The starting design is a nanobody set against a nucleotidyltransferase domain-containing protein from Geoalkalibacter. All structures and binding effects here are computed from modelled interfaces, not measured. Residues are numbered sequentially along each chain, without antibody numbering.

Target: MKPILERSRPSVSVVDFSREQLMARLRALLGGEILVSAWLIGSCARGDAKPWSDIDLILVRETDLPFVERPRLFPCLDEMGVPVDLLVYTPEEFSALENHPTSFWRQAQKERLRLI

Starting design: QVQLQESGGGLVQAGGSLRLSCAVSGSIFNIILMGWYRQAPGKQREFVASIASNGKTNYRDSVKGRFTISRDNAKNTVYLQMNSLKPEDTAVYYCNAVQLIDEEIGGLPQYWGQGTQVTVSS

Backbone model:
């Protein structure tokens, strides 16, 4: 019989905080960063997060970095203690995606909560 | 799989004009944004102008009123008309394209041309 590794609840979880507490902590961490805007999306924004849920963010700033490299601009978010998934767009890309939405982007637009 | 070819750079006197072209070829579906960036010696690459698939444009403040970005969808070519050129516009100009190939966030590749030199003499 192979033991199944039972996934325990993480020691720090998004469900340990109210949405307002999560947003306040995120604003504090992001307050020193160069940003045009910042948005909470996903299950934390909807209010249906599970103990294992990530924090999902859209961040908007100018950069010439390739899309996949941009999350490294925000090492401050490692201090959340919960995995943070970052989507970092330039203002031009952000505007273009609003005009050409995918199913993901349409859902994100409905649920997003402004942080900055 | 997207290839960008710039042309139209050169040497021009202050007050003059140039028109840059960027031809896009290869797997060109769902290019949602095209634009121009520039890099002067010793400086970071900076945004100049962009045009989205729906025709919406955006410009760096210092070029507004002097530069015009436009697109010919039939030819998959983007143009930058540069008027009233100043010595501070001297740079290598790069064409950029952003493609949406996946609904997932990892499917937003960028492509760059090799650049074209613009030199504005006083």
């Amino acid at each position: 019989m192979k033991p199944i590794l039972e996934r325990s609840r993480p020691s720090v979880s998004v469900v340990d905080f109210s949405r307002e507490q999560l947003m306040a902590r995120l604003r504090a961490l992001l307050g020193g960063e160069i940003l045009v805007s910042a948005w909470l999306i996903g299950s934390c924004a909807r209010g249906d997060a599970k103990p294992w849920s990530d924090i999902d963010l859209i961040l908007v700033r100018e950069t010439d970095l390739p899309f996949v490299e941009r999350p490294r601009l925000f090492p401050c978010l490692d201090e959340m203690g919960v995995p943070v998934d970052l989507l970092v767009y330039t203002p031009e890309e952000f505007s273009a995606l609003e005009n050409h939405p995918t199913s993901f982007w349409r859902q994100a637009q409905k649920e997003r909560l402004r942080l900055i | 799989q997207v290839q960008l070819q710039e042309s139209g750079g050169g040497l021009v006197q202050a007050g003059g004009s140039l028109r840059l072209s960027c031809a896009v070829s290869g797997s060109i579906f769902n290019i949602i944004l095209m634009g121009w960036y520039r890099q002067a010696p010793g400086k970071q690459r900076e945004f100049v102008a962009s045009i989205a698939s729906n025709g919406k444009t955006n410009y760096r403040d210092s070029v507004k009123g002097r530069f015009t970005i436009s697109r010919d969808n039939a030819k998959n070519t983007v143009y930058l008309q540069m008027n009233s050129l100043k010595p501070e516009d001297t740079a290598v100009y790069y064409c950029n394209a952003v493609q949406l190939i996946d609904e997932e966030i990892g499917g937003l590749p960028q492509y760059w041309g090799q650049g074209t030199q613009v030199t504005v003499s006083s």

The nanobody's Leu33 (CDR1), Phe47 (framework), Ser50 (CDR2) and Val98 (CDR3) gather around the target's helical Glu92 and Glu93. Nearby, binder Ile32 rests on target Leu97 and His100, while binder Asn30 and Lys56 hydrogen-bond to His100 and Ser95 respectively. CDR3 spreads wider, with Glu103 at the target's Thr102 and Ser103, Leu108 against its Phe67 and Tyr89, and Gln110 bonded to its Leu65 backbone. This is the first working design. Every edit is to the binder, and only improvements are carried forward.

Where does a design with Asn54Leu and Leu108Phe land relative to the working design? Below it, by prediction, with no reliable pose. Asn54 in CDR2 only grazed the target's Asn99, whereas Leu108 nestled against its Phe67 and Tyr89. A rigid aromatic ring may fit there less well than leucine, though either edit could be responsible.

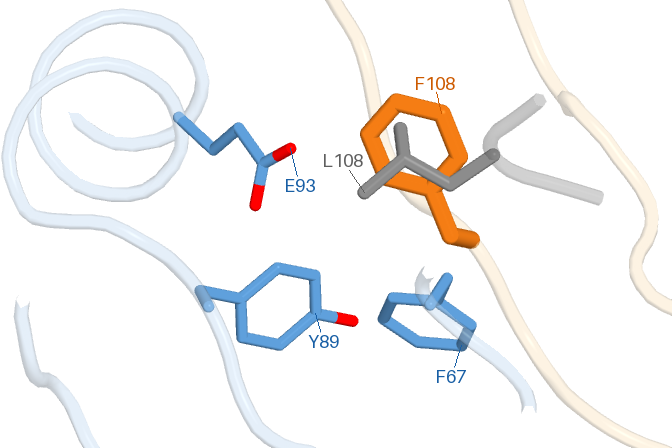
Leu108Phe is shown by target Phe67, Tyr89 and Glu93, with the old side chain gray, the new one orange and the target's residues blue. These views use one predicted model apiece and draw its polar contacts as dashes; the text follows the consensus of the predictions, so the two can differ.

Would Gly107Leu and Gln110Arg change how the nanobody binds? Yes, it is predicted to bind more weakly. In CDR3, Gly107 had no lasting contact, and Gln110 hydrogen-bonded to the target's Leu65 backbone. The longer, charged arginine might not preserve that bond, but the pose is too uncertain to tell.

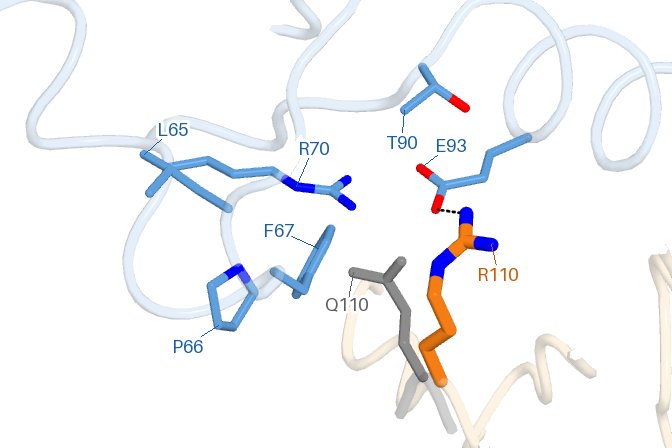
Gln110Arg is shown near target Leu65, Phe67, Arg70 and Glu93.

Would Ser50His and Gly106Val tighten or loosen the grip? Loosen it, the prediction says, and no dependable pose emerges. Ser50 sat against the target's Glu92, and Gly106 brushed its Phe67. Both edits add bulk, and valine also restricts the CDR3 backbone, so crowding or strain is plausible.

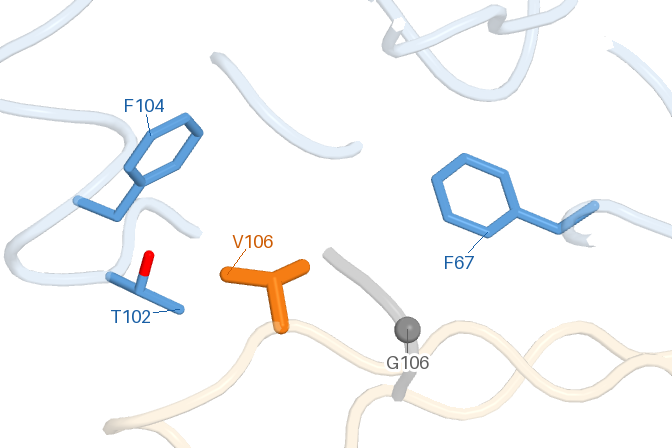
Gly106Val, laid onto the earlier design's pose, appears with target Phe67, Thr102 and Phe104.

How do Thr57Lys and Gln110Asn affect recognition of the target? Predicted recognition improves, and this becomes the working design. Position 57 in CDR2 makes no steady contact before or after. The shorter amide at 110 trades the target's Leu65 backbone for a hydrogen bond to its Glu93, which binder Leu108 now touches too. That rearrangement may explain the gain, although neither edit is tested alone.

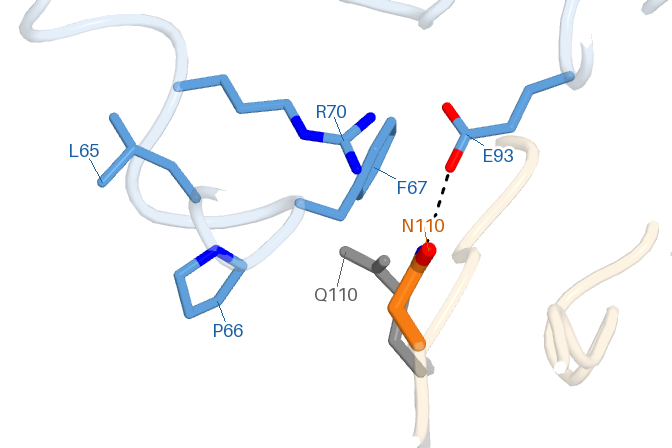
Gln110Asn is shown among target Leu65, Phe67, Arg70 and Glu93.

Where do Asn54Asp, Ile105Arg and Gly107Leu together place the design? About level with the working design in predicted binding, so they are not kept. Leu107 settles onto the target's Phe67, which glycine only skimmed. Asp54 stays at the fringe of target Asn99, and Arg105 in CDR3 lightly touches target Phe104 as well as Leu87. The added packing brings no evident net benefit.

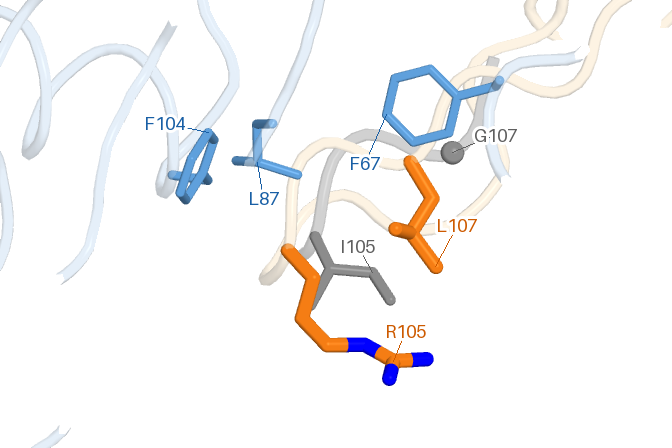
Gly107Leu and Ile105Arg are shown with target Phe67, Leu87 and Phe104.

Would Val98Pro, Glu103Leu and Gly107Phe make any difference to binding? Yes, predicted binding is far weaker, and the model cannot place the nanobody with confidence. Val98 lay against the target's Glu93, Glu103 against its Thr102, and Gly107 beside its Phe67. Proline constrains the base of CDR3, leucine removes a charge and phenylalanine adds bulk. Any of these could unsettle the loop.

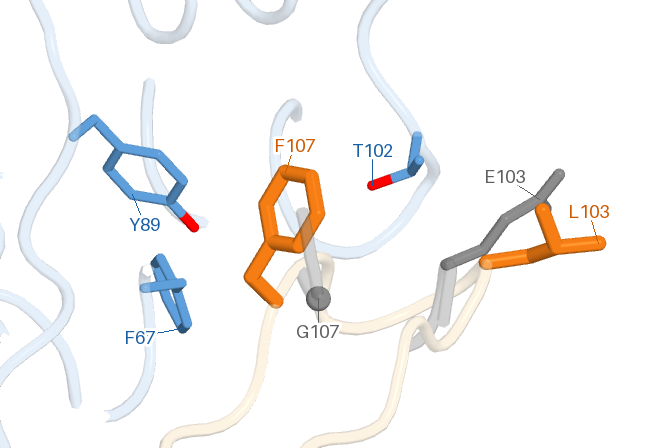
Glu103Leu and Gly107Phe are shown near target Phe67, Tyr89 and Thr102.

Do Asn54Asp, Gly107Leu and Pro109Glu firm up the hold or slacken it? They are predicted to firm it up greatly, giving a new working design. Asp54 now lies against the target's His100, and Leu107 lays its hydrophobic side chain on target Phe67. Both edits appeared in the design that came out level, which draws attention to Glu109. Like the proline, it has no steady target contact. It may free the CDR3 backbone or suit the local charge.

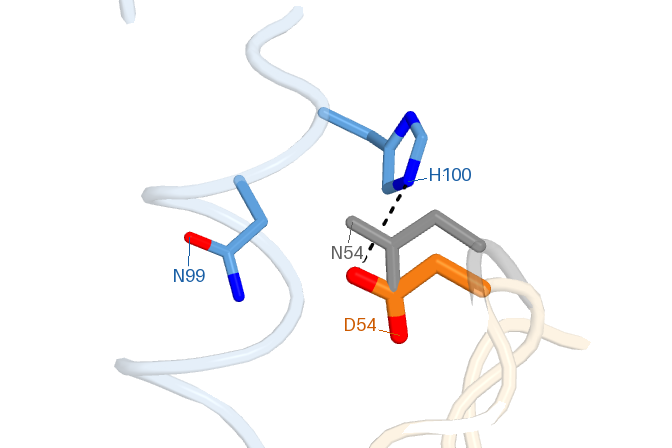
Asn54Asp is shown beside target Asn99 and His100.

What do Ser50Asp, Asp54His and Glu103Asn do to recognition? It suffers badly in the prediction, leaving no trustworthy pose. Ser50 was just touching the target's Glu92, so aspartate there could bring like charges together. The other edits replace residues that rested on target His100 and Thr102. Glu103 also made a backbone hydrogen bond with Thr102.

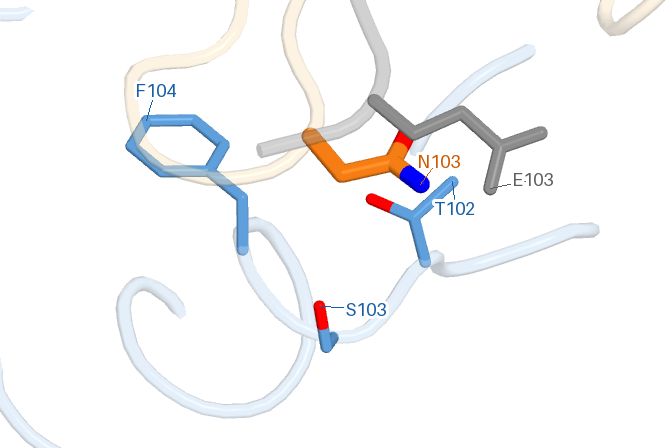
Glu103Asn is shown with target Thr102, Ser103 and Phe104.

How does a design carrying Ala52Val, Asp54Gln and Glu103Thr compare with the working design? It is predicted to fall below it. In CDR2, Val52 presses more fully on the target's Ala96, and Gln54 exchanges packing on target His100 for a hydrogen bond to the Asn99 backbone. Thr103 still touches target Thr102 but loses the backbone bond. Binder Arg45 also loses its salt bridge to target Asp64, and Lys56 its bond to target Ser95. These losses seem to outweigh the gains.

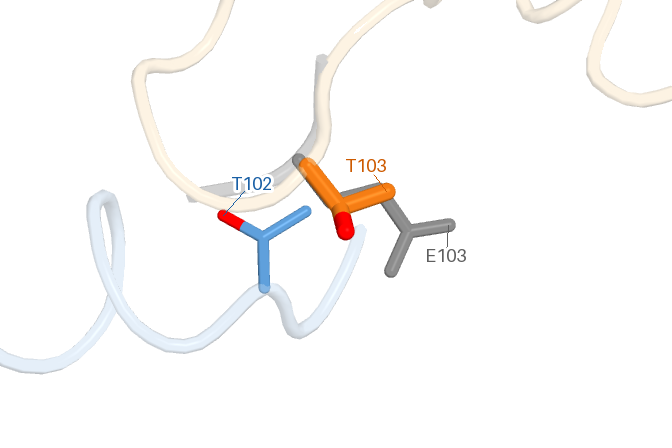
Glu103Thr is shown next to target Thr102.

Would the nanobody bind differently with Leu33Pro and Ser53Asn? Yes, much more weakly by prediction, and its placement becomes uncertain. Ser53 in CDR2 scarcely met the target's His100, but Leu33 spanned its Glu92 and Glu93. Proline has less reach and lacks a backbone NH, making it the likelier cause.

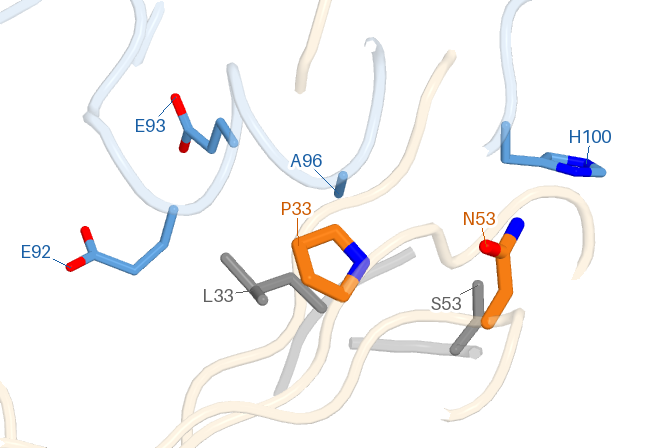
Leu33Pro and Ser53Asn are shown with target Glu92, Glu93, Ala96 and His100.

Is the grip tighter or looser with Val98His and Gly106Leu? Looser, as modelled. His98 keeps valine's packing on the target's Glu93 and adds a hydrogen bond. Leu106 keeps glycine's backbone bond to target Tyr89 and reaches Thr102, Phe104 and Trp105. Further contacts form elsewhere, including one from binder Tyr37 to target Glu62. The contacts do not explain the decline.

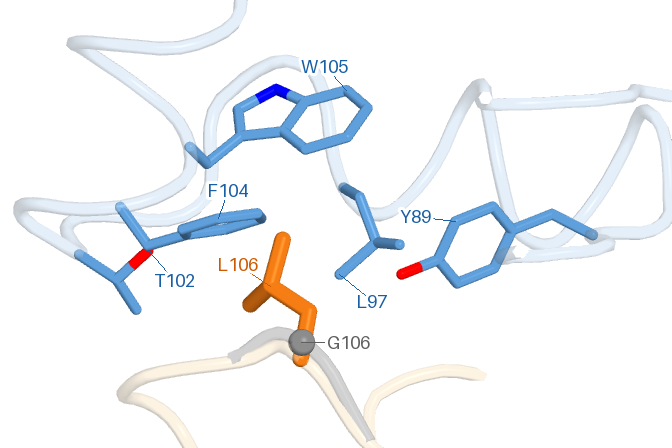
Gly106Leu is shown among target Tyr89, Leu97, Thr102, Phe104 and Trp105.

How well is the target recognised after Ser50Tyr and Val98His? Far less well, the prediction indicates. Tyr50 leans more heavily on the target's Glu92 than serine did, and His98 again bonds to its Glu93. Despite some new contacts elsewhere, the binder's Arg45 loses target Asp64, and its Glu103 loses the backbone bond to Thr102. Larger central side chains may shift the nanobody away from these outer anchors.

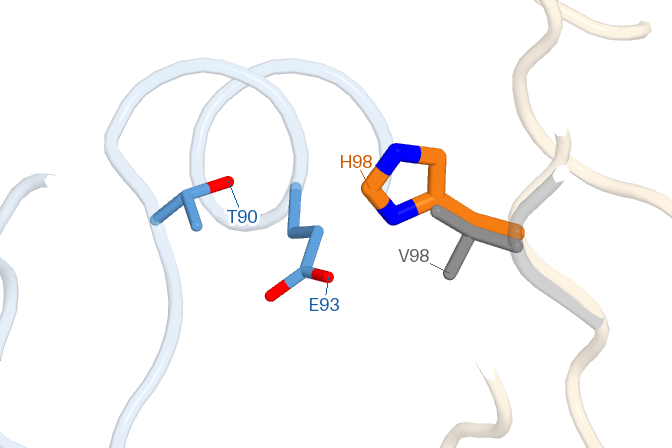
Val98His is shown by target Thr90 and Glu93.

Where does the combination of Gly106Ala, Leu107Val and Leu108Phe land? Far below the working design in predicted binding, without a convincing pose. This stretch of CDR3 held the target's Tyr89 through the Gly106 backbone, Phe67 through both leucines, and Tyr89 and Glu93 through Leu108. Reshaping all three residues probably spoils a close fit to the aromatic patch.

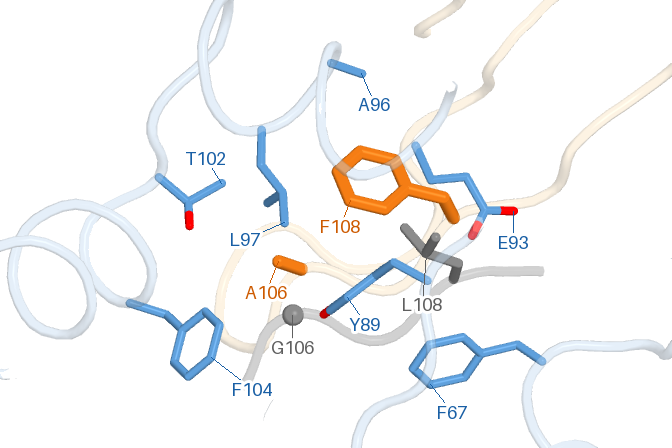
Leu108Phe and Gly106Ala are shown with target residues including Phe67, Tyr89, Glu93 and Phe104.

Would Ile105Arg alone alter binding? Yes, it is predicted to strengthen it, and the edit joins the working design. Arginine, like isoleucine, only skims the target's Leu87 and Phe104, and a charged side chain may suit so marginal a position. Binder Asn110 gains a bond to the target's Phe67 backbone, while Lys56 loses its bond to Ser95. This design differs from the earlier level one only by Pro109Glu, so that edit matters in this setting.

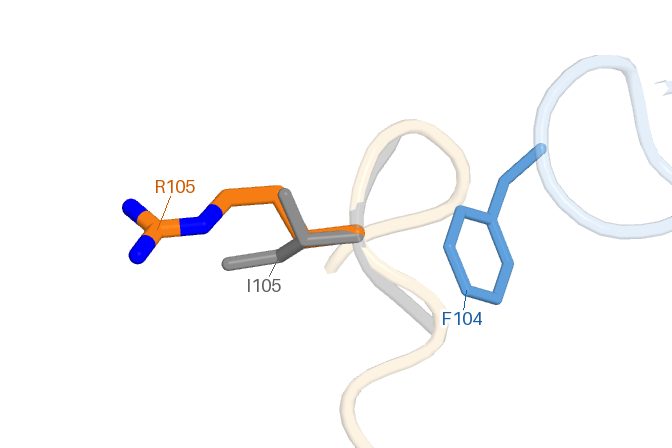
Ile105Arg is shown beside target Phe104.

Would Ile32Phe, Asp54Glu and Gly106Leu tighten or loosen the hold? They are expected to loosen it greatly. Phe32 spreads from the target's Leu97 onto Ala96 and His100, while Glu54, like aspartate, only grazes its Asn99. Leu106 keeps the backbone bond to target Tyr89 and adds packing on Phe104 and Trp105. Both designs with Leu106 do worse despite touching more, perhaps because the loop needs glycine's flexibility.

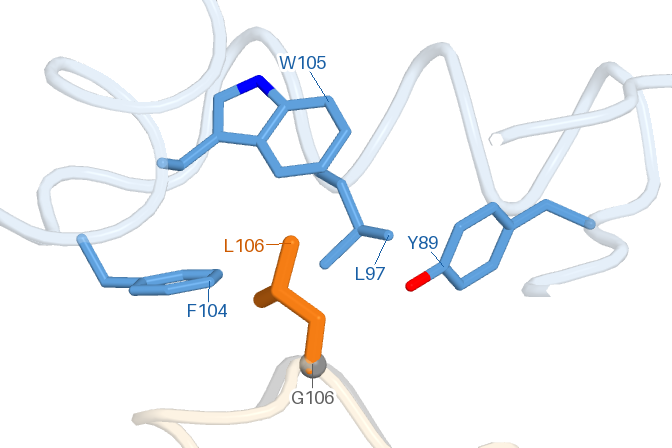
Gly106Leu is shown with target Tyr89, Leu97, Phe104 and Trp105.

What happens to recognition with Val98Ile and Leu108Ile? It is predicted to suffer severely. Ile98 still meets the target's Glu93, and Ile108 its Phe67, Tyr89 and Glu93. Binder Tyr37 picks up target Glu92, but Leu33 loses Glu93. The binder's Glu103 and Asn110 also lose their backbone bonds with target Thr102 and Phe67. Even small changes of shape here appear to displace the neighbours.

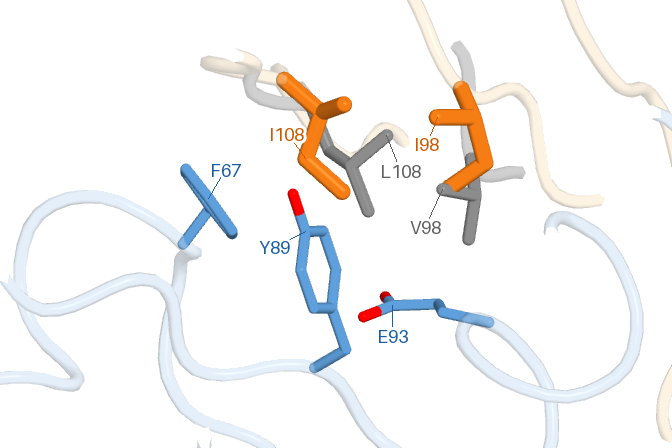
Leu108Ile and Val98Ile are shown against target Phe67, Tyr89 and Glu93.

Where does a design with Met34Leu and Lys56Ser stand against the working design? Above it, by prediction, so both edits are kept. Position 34 in CDR1 has no steady target contact either way, and Ser56, like lysine, only brushes the target's Asn99. The contacts offer no explanation, though packing inside the nanobody could play a part.

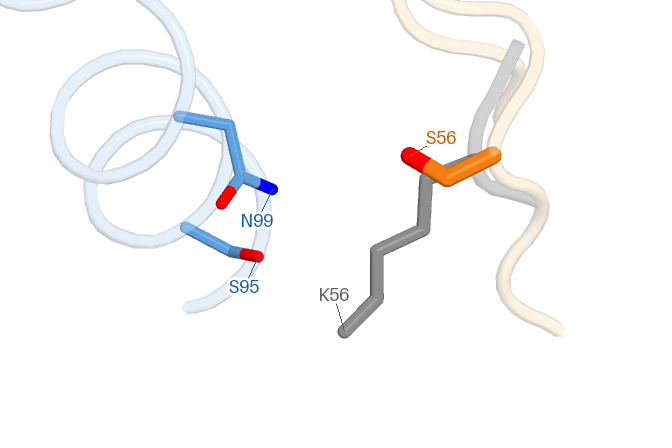
Lys56Ser is shown near target Ser95 and Asn99.

Would Asp54Ile and Leu108Phe leave the nanobody binding any differently? Yes, far more weakly in the prediction, with no secure pose. Asp54 lay at the edge of the target's Asn99, and Leu108 against its Phe67, Tyr89 and Glu93. Every design with Phe108 has lost its pose, suggesting a poor fit for the ring, though other edits always accompany it.

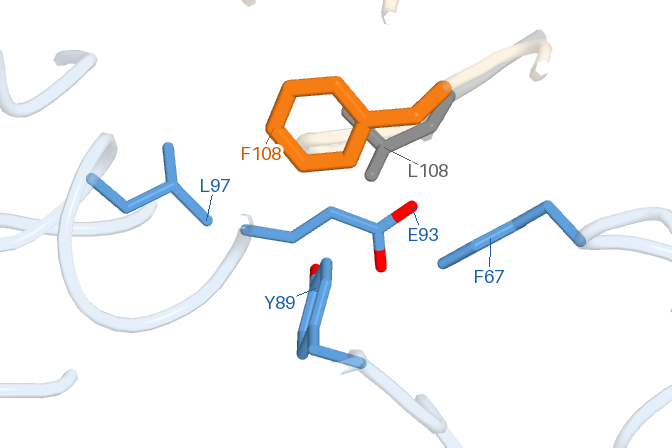
Leu108Phe is shown with target Phe67, Tyr89, Glu93 and Leu97.

The best design overall carries Met34Leu, Asn54Asp, Lys56Ser, Thr57Lys, Ile105Arg, Gly107Leu, Pro109Glu and Gln110Asn. It is predicted to bind far better than the start, with a confidently modelled interface.

Final design: QVQLQESGGGLVQAGGSLRLSCAVSGSIFNIILLGWYRQAPGKQREFVASIASDGSKNYRDSVKGRFTISRDNAKNTVYLQMNSLKPEDTAVYYCNAVQLIDEERGLLENYWGQGTQVTVSS

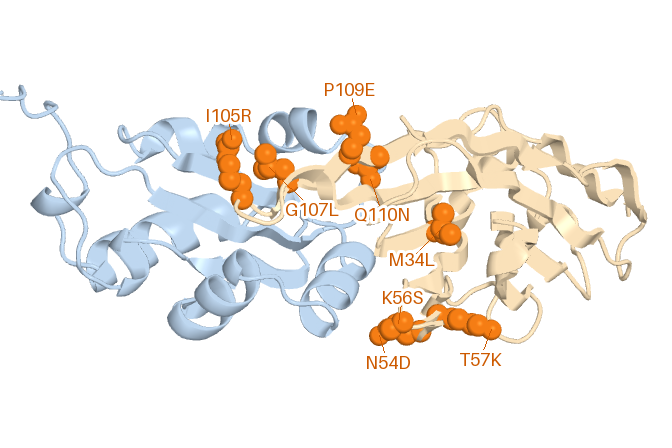
The whole final complex is shown with the target pale blue, the binder pale orange and the side chains that differ from the start as orange spheres.

The predictions favor a closely fitted CDR3, with leucines at 107 and 108 on the target's Phe67, the second also reaching Tyr89 and Glu93. Beside them, binder Gly106 bonds to target Tyr89 through the backbone, and the short amide of Asn110 links the target's Arg70, Glu93 and Phe67 backbone. Hydrophobic binder residues Leu33, Phe47 and Val98 cover target Glu92 and Glu93, with Ile32 on Leu97. At the edges, binder Glu103 holds target Thr102, while framework Arg45 and Trp112 meet target Asp64, the arginine through a salt bridge. Glutamate at binder position 109 and arginine at 105 are favored despite little direct contact.

The predictions discourage larger side chains at binder positions 50 and 106, proline at 33, and replacing Val98, Glu103 or Leu108, although all of these were tried only alongside other edits. They lean toward preserving the fit and the outer polar anchors over adding bulk for extra contact.